The target is a response regulator from Pseudomonadota, and the sequence used may be one domain of it. Such proteins typically relay signals in bacteria through phosphorylation of a receiver domain.

Target sequence: MTTLDERPKILVVDDEPINLQVLRQILQGDYRLLFARDGEKALQLAADERPHLILLDVMMPGLNGLETCRRLKSGTTTRAIPVIFVTALSEASDESAGFDAGAVDYITKPVSPAVVRARVRTHLSLVRVDELQQTRLADHPVLGARRRISRQRNRPACGSHEPLLAHPRARCRSW

The binder is a minibinder of 65 residues, two helices joined by an acidic loop.

Starting sequence: RRRRRRFLKKMAKKFYNMYQFLQKNFDDDDDDDDFGEPITIAEIIRNYVKQFAKQLKRFFKKYPR

Co-folded model of the target and the binder:
Amino acid sequence: MTTLDERPKILVVDDEPINLQVLRQILQGDYRLLFARDGEKALQLAADERPHLILLDVMMPGLNGLETCRRLKSGTTTRAIPVIFVTALSEASDESAGFDAGAVDYITKPVSPAVVRARVRTHLSLVRVDELQQTRLADHPVLGARRRISRQRNRPACGSHEPLLAHPRARCRSW
Amino acid sequence: RRRRRRFLKKMAKKFYNMYQFLQKNFDDDDDDDDFGEPITIAEIIRNYVKQFAKQLKRFFKKYPR
């Protein structure tokens, strides 16, 4: 009996169902998804379900995304969850406000599937993988028989260029 | 101008990539159990066009010449 439900959980927050459906189409093949249509539901799900990453719209009625992010980062159980804003706001002040609220990145609307997947992959890789294994991890398939895993051991960081100059490869890359 | 053409090409590329993505990946099950009403590819594309139009409007406001 093989469990395949160990994929990371991503909470997607946006008050418009169309935007949730777009992100669902982009991400559902690789991740388990949770959805919220407002900031208060997002806070509830983040605390209750402990997702590994949150995609968060900024412009929502009621508790907007900036305030939602600030509350996530104030909570002891939720502050470690990386938050990526997904927003139509693309001015420099929007970026500064998002980082001041504690987000790790942002994606502008209209979204690109490649950008969404790259951002999500990058920030999930910065989360400690062993925390995803609090259940059982005795058996997991190996090899390309799965074909699900993006195979790679070195993923493009969000820097997008080679960076090998930055550290002595003899030390940290040999594993 | 050249800046306008470049912007339009960039937005057209984003639109084409999303359309191609949906054509290949959209689940033809109309089960939309998280959102209430079923949402179709056509509605997604229409929303994408609306977002694109907002970006155009903002671009022309920034570069009015």

Every structure here is modelled and every binding outcome is a computed prediction; nothing has been measured.

The site on the target has two neighboring parts. One is a helix running from P17 to I26, which offers apolar patches (P17, I18, L20, I26) among polar and charged groups (N19, Q21, R24, Q25), with F35 on a strand beside it. The other is formed by K109, P110 and V111, with P113 on the helix that follows and A88 on a nearby loop. In the starting model, the binder's first helix sets M11, M18 and F21 against the proline-rich part, and F21 also reaches Q25 and I26. The binder's loop places its own F35 against the target's L20, Q21, R24 and F35, while I39 covers P17, I18 and Q21. The second helix adds polar contacts through N47, Y48, Q51, Q55 and R58.

The first variant combines F21A+N25E+D27Y. In the parent sequence, F21 on the first helix packs against target residues Q25, I26 and P113, while N25 and D27, at and just beyond the helix end, only come near Q25. The variant is less likely to bind, by the model, so the parent sequence stays. No reliable pose is predicted, so its new contacts cannot be read. Alanine is much smaller than phenylalanine and would probably leave the apolar patch poorly covered, but the three mutations are not separated.

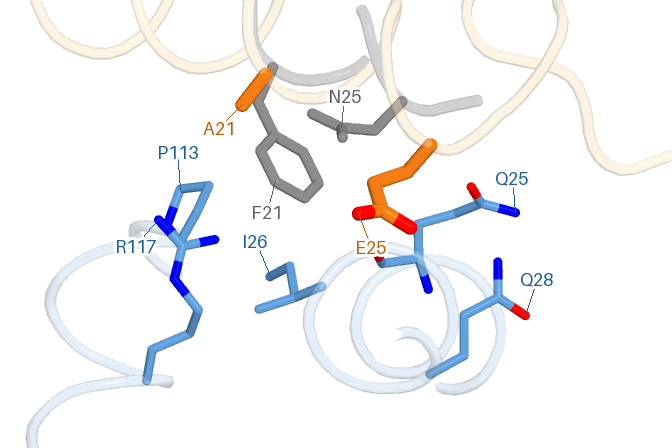
Close-up of the binder mutations F21A and N25E laid onto the earlier design's pose, with the old side chains gray, the new ones orange and target residues Q25, I26, Q28, P113 and R117 blue. The close-ups each come from a single predicted structure, whose polar contacts are dashed; some don't hold up in repeat predictions, and the text doesn't count them.

The next variant carries F26Y+D34L+F52A. F26, in the loop, packs on target Q25; D34, at the loop's far end, only approaches target F35; F52, on the second helix, has no steady target contact. Predicted affinity rises, and this triple mutant becomes the parent sequence. Y26 keeps Q25 and adds packing and a hydrogen bond to Q21, L34 packs on the target's R24 and F35, and A52 merely comes near P110. The binder's F35 also gains P17. A plausible reading is that tyrosine's hydroxyl suits a glutamine-rich surface and that leucine suits an aromatic neighbor better than aspartate does, though the gain belongs to the set.

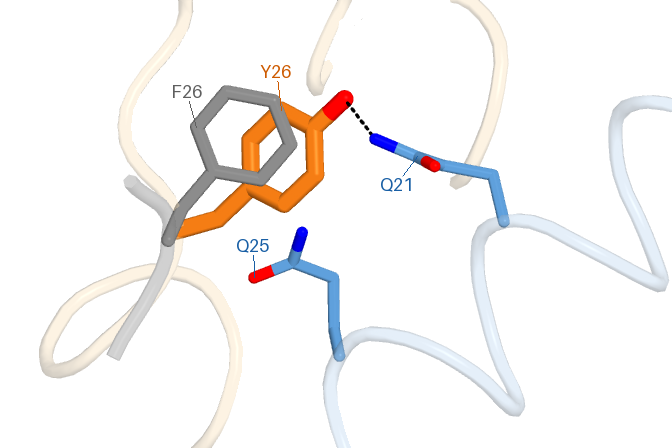
Close-up of the binder mutation F26Y beside target residues Q21 and Q25.

F59L changes a second-helix residue that has no steady contact with the target. The calculation disfavors it, and the parent sequence is kept. L59 makes no target contact either; the only listed change is that the binder's M18 loses its packing on V111. The contacts do not offer a convincing explanation.

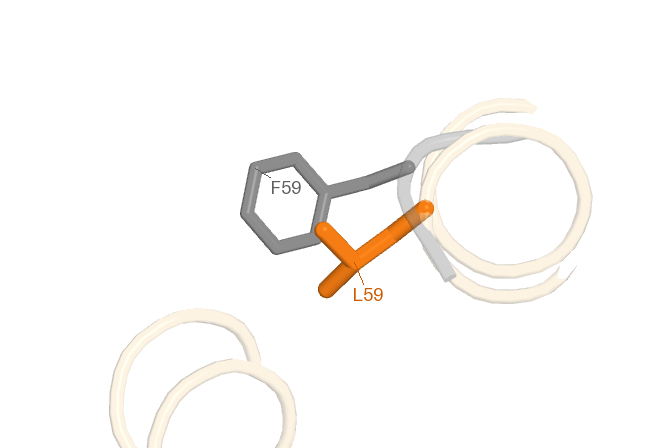
Close-up of the binder mutation F59L, with no target residue close enough to be drawn.

F35I tests the binder's loop phenylalanine, which now packs on target P17, L20, Q21, R24 and F35. Predicted binding is weaker, and the mutation is not carried forward. I35 still touches all five residues, while neighboring L34 loses R24. Since the contact list at position 35 is unchanged, the likely cost is the aromatic ring itself, which isoleucine cannot replace.

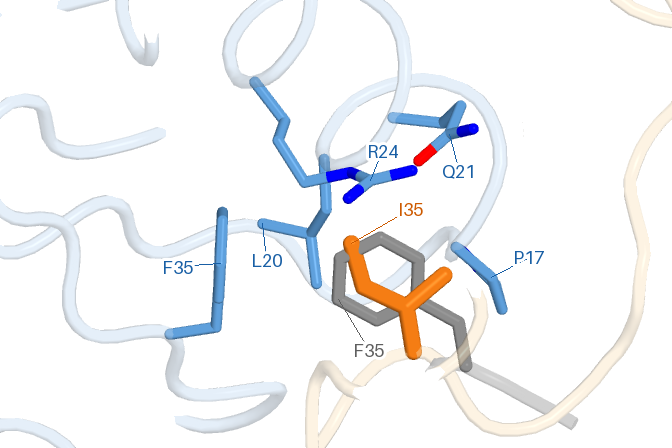
Close-up of the binder mutation F35I among target residues P17, L20, Q21, R24 and F35.

Q51A shortens a second-helix side chain that hydrogen-bonds to target N19 and packs on K109 and P110. The variant is a poorer predicted binder than the parent sequence, which remains in place. A51 keeps only P110, and the binder's K14 loses a hydrogen bond to T108. Alanine's side chain cannot form the lost bond to N19, which probably accounts for at least part of the fall.

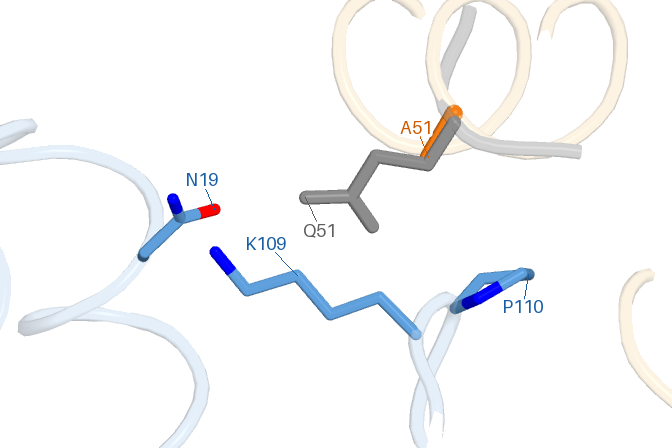
Close-up of the binder mutation Q51A near target residues N19, K109 and P110.

F35L+I39N+K62Q alters two residues around the loop and one near the end of the second helix. F35 has the five contacts already described, I39 packs on P17, I18 and Q21, and K62 touches nothing steadily. Predicted affinity falls, and the parent sequence stands. L35 loses P17 and R24, N39 loses P17, and Q62 only approaches E91. Elsewhere, Y26 gives up its contacts with Q21 and M18 its packing on V111, although the backbone of D27 gains a hydrogen bond to Q25. Placing polar asparagine on an apolar patch is a likely burden, but the mutations cannot be ranked against one another.

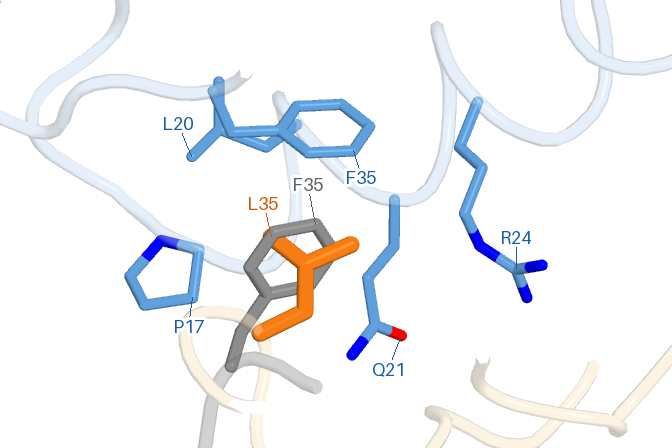
Close-up of the binder mutation F35L among target residues P17, L20, Q21, R24 and F35.

Y26Q+Y48F+R58A trims polar or aromatic groups at three places. Y26 bonds to Q21 and packs on Q21 and Q25; Y48 packs on P110 and V111 and hydrogen-bonds to the backbone of V111; R58 packs on L89. By the model, this variant is less likely to bind, and none of its mutations is kept. Q26 and A58 have no steady target contact, and F48 retains only P110. New hydrogen bonds from K14 to the backbone of T108 and from N17 to S112 do not offset this. Phenylalanine lacks tyrosine's hydroxyl, which fits the lost bond at position 48, but the three effects remain mixed.

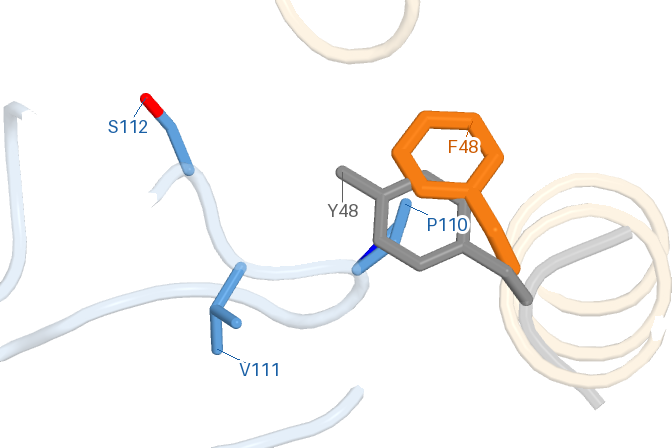
Close-up of the binder mutation Y48F near target residues P110, V111 and S112.

F59V returns to the second-helix position that makes no steady target contact. The calculation places it about level with the parent sequence, which is retained. V59 is also without target contacts, and K14 loses its hydrogen bond to T108. Valine is thus tolerated where leucine was not, a difference the contacts leave unexplained.

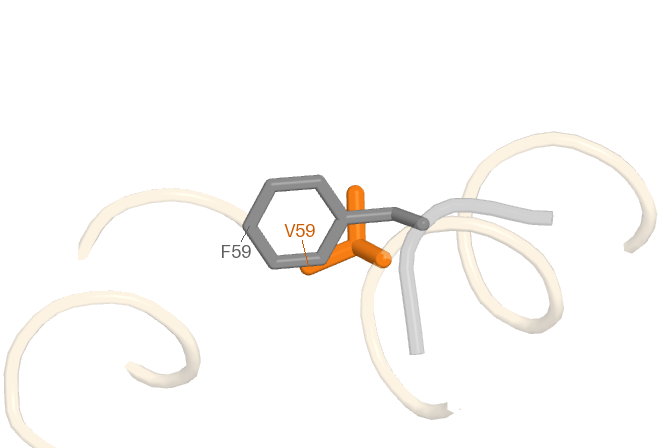
Close-up of the binder mutation F59V, with no target residue close enough to be drawn.

F15I+I44L+K62R touches both helices. F15 and K62 have no steady target contact, while I44 packs on V22. The variant is a better predicted binder and becomes the new parent sequence. L44 moves its packing to I18 and Q21, R62 comes near S90 and E91, and I15 still touches nothing. L22 gains Q25, whereas K14 loses T108, M18 loses V111 and I39 loses Q21. Leucine's differently branched side chain may suit this patch, and arginine's positive charge is compatible with E91, but no single mutation can claim the gain.

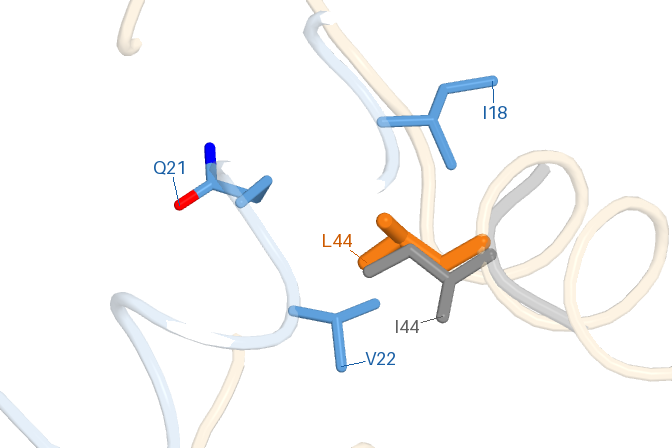
Close-up of the binder mutation I44L near target residues I18, Q21 and V22.

K14L+D33V+L34D exchanges charged and apolar side chains. K14, on the first helix, hydrogen-bonds to the backbone of P110; D33 has no steady target contact; L34 packs on R24 and F35. Predicted binding is weaker, so the parent sequence does not change. L14 packs on S112 without the hydrogen bond, V33 now packs on the target's F35, and D34 loses steady contact. The backbone of D27 also bonds to Q25. Leucine cannot replace lysine's hydrogen bond, and aspartate is poorly suited to an aromatic neighbor; either could contribute.

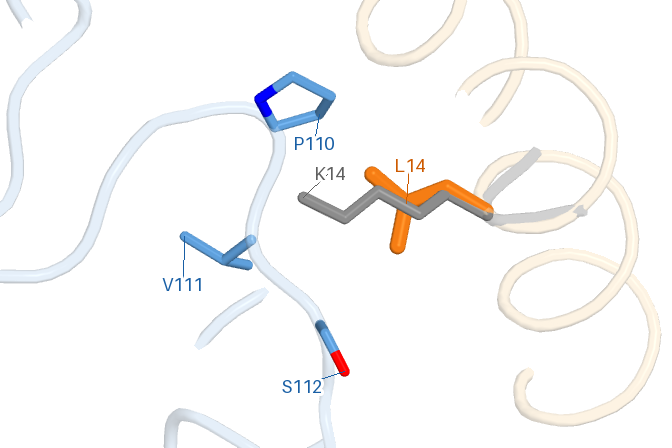
Close-up of the binder mutation K14L near target residues P110, V111 and S112.

D32Y+F35I+R58V changes two loop residues and one on the second helix. D32 only approaches R24, F35 packs on its five target residues, and R58 packs on L89. The calculation disfavors the combination, which is set aside. Y32 still just approaches R24, I35 is left near P17 alone, and V58 merely nears E91. L34 loses R24, while F21 gains R117. The shrunken contact around position 35 is a likely contributor, though not an isolated one.

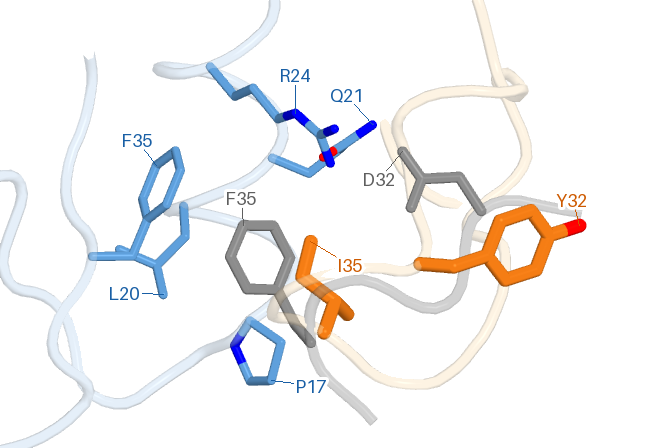
Close-up of the binder mutations F35I and D32Y among target residues P17, L20, Q21, R24 and F35.

F35I is then made alone in the current parent sequence, where F35 packs on P17, L20, Q21, R24 and F35 of the target. Predicted affinity falls again, and phenylalanine stays. I35 packs only on P17, L34 loses R24, and F21 gains R117. With no other mutation present, the result supports an aromatic side chain here.

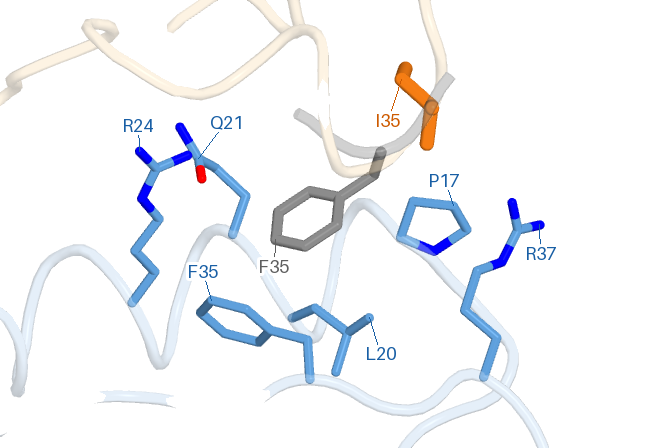
Close-up of the binder mutation F35I among target residues P17, L20, Q21, R24, F35 and R37.

F21V+D32E+Q51W spans both helices and the loop. F21 packs on Q25, I26 and P113, D32 lies near R24, and Q51 bonds to N19 while packing on K109 and P110. The variant is a far poorer predicted binder, and the parent sequence is unchanged. The model gives no trustworthy pose, so the individual contacts are unknown. Valine is smaller than phenylalanine, and tryptophan is far bulkier than glutamine, so poor fit is possible at either position.

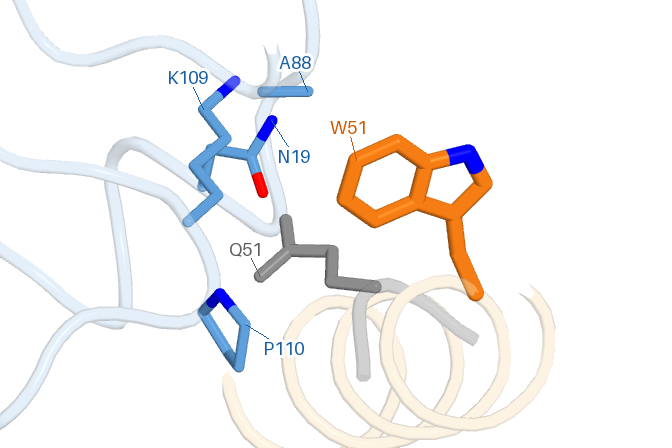
Close-up of the binder mutation Q51W laid onto the earlier design's pose, near target residues N19, A88, K109 and P110.

Y26W+D32M+L44F introduces larger or less polar side chains. Y26 bonds to Q21 and packs on Q21 and Q25, D32 approaches R24, and L44 packs on I18 and Q21. Predicted binding is much weaker, and all three mutations are dropped. W26 keeps only Q25, the backbone of M32 hydrogen-bonds to R24, and F44 shifts to Q21, V22 and Q25. K14 and F21 gain contacts, but the binder's F35 loses L20, Q21 and R24. The bulkier side chains may disturb the loop's packing, though the combination hides which one matters.

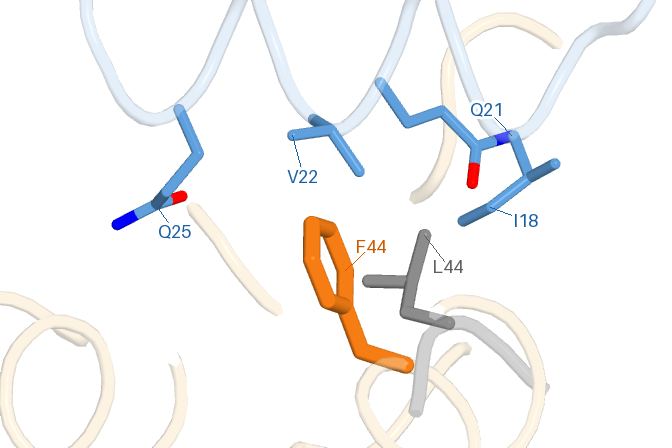
Close-up of the binder mutation L44F near target residues I18, Q21, V22 and Q25.

D31Q replaces one aspartate in the middle of the acidic loop, a residue with no steady target contact. The calculation favors this variant, and it becomes the parent sequence. Q31 forms a hydrogen bond to Q21, and I39 regains packing on Q21. In exchange, L22 loses Q25, L34 loses R24 and L44 loses I18. A neutral amide side chain seems well matched to the target's own glutamine.

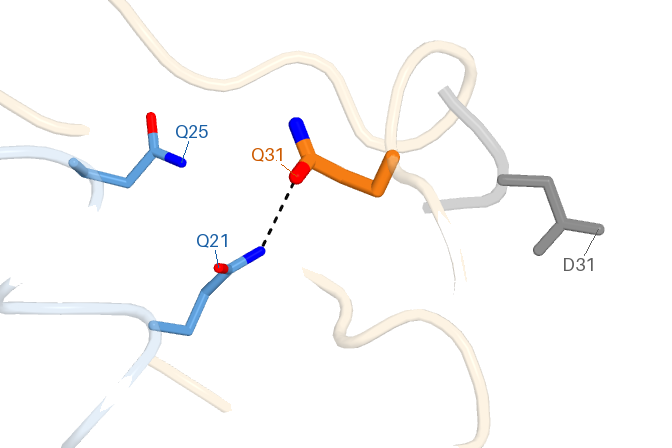
Close-up of the binder mutation D31Q near target residues Q21 and Q25.

F35I is tried in this new background, where F35 again packs on P17, L20, Q21, R24 and F35 of the target. This time the predicted loss is large, and the mutation is rejected. I35 holds only P17, and the binder's D32 loses a salt bridge with R24. L22 and L44 gain packing, and D27 gains a backbone hydrogen bond to Q25, yet these do not compensate. Loss of the aromatic side chain again looks costly.

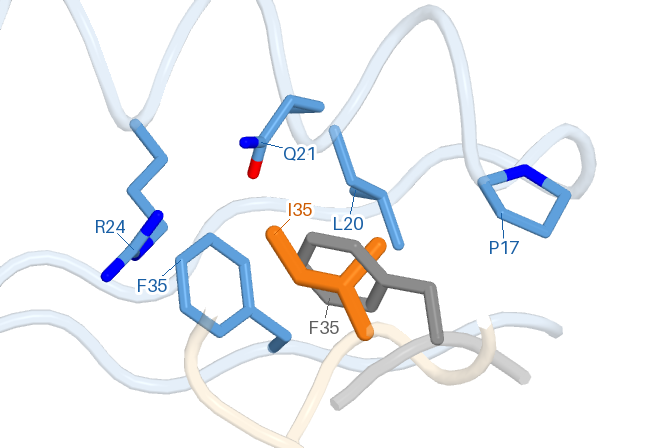
Close-up of the binder mutation F35I among target residues P17, L20, Q21, R24 and F35.

D30A+L34D+F35I alters three loop residues. D30 has no steady target contact, L34 packs on the target's F35, and the binder's F35 has its usual five contacts. By the model, the variant is far less likely to bind, and the parent sequence stands. A30 comes near R24, D34 only nears F35, and I35 keeps all five contacts. Y26 loses Q21, while F21, L22 and the backbone of D27 gain contacts. Swapping leucine for a charged residue beside an aromatic one, and losing the ring at position 35, are both plausible causes.

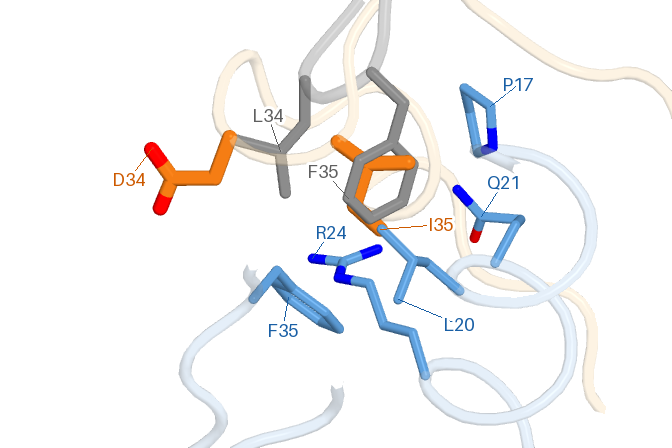
Close-up of the binder mutations F35I and L34D among target residues P17, L20, Q21, R24 and F35.

The best design overall is therefore the D31Q variant, which also carries F15I, F26Y, D34L, I44L, F52A and K62R. It is a far better predicted binder than the starting sequence.

Best sequence: RRRRRRFLKKMAKKIYNMYQFLQKNYDDDDQDDLFGEPITIAELIRNYVKQAAKQLKRFFKRYPR

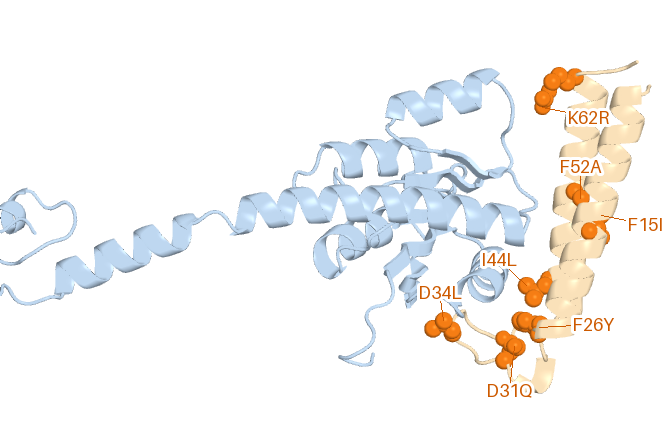
The whole complex, with the target pale blue, the binder pale orange and the side chains that differ from the starting design shown as orange spheres.

What the predictions favor on this target is an apolar and aromatic core ringed by polar contacts. The clearest requirement is phenylalanine at binder position 35, against P17, L20, Q21, R24 and F35: isoleucine alone is disfavored in three backgrounds, even once when its contacts are kept, and leucine appears only in a losing combination. Around it, the predictions lean toward leucine at 34 and an apolar residue at 39, with aspartate and asparagine there best avoided, though neither was tested alone. Leucine at 44 belongs to a favored set, while phenylalanine there belongs to a strongly disfavored one.

Facing Q21 and Q25, glutamine at 31 is supported by a single mutation, and tyrosine at 26 by combinations only. On the first helix, phenylalanine at 21 seems worth keeping over alanine or valine, and lysine at 14 over leucine, again with the doubt that comes from joint mutations. Near N19 and the K109 to V111 stretch, glutamine at 51 should be long enough and polar enough to hydrogen-bond; alanine alone weakens the prediction. Tyrosine at 48 and arginine at 58 also appear useful, but less certainly. Aspartate at 32 can pair with R24, and none of its replacements occurs in a favored variant. Finally, a residue without target contacts is not automatically free to change: at position 59 valine is tolerated and leucine is not, for reasons the contacts do not reveal.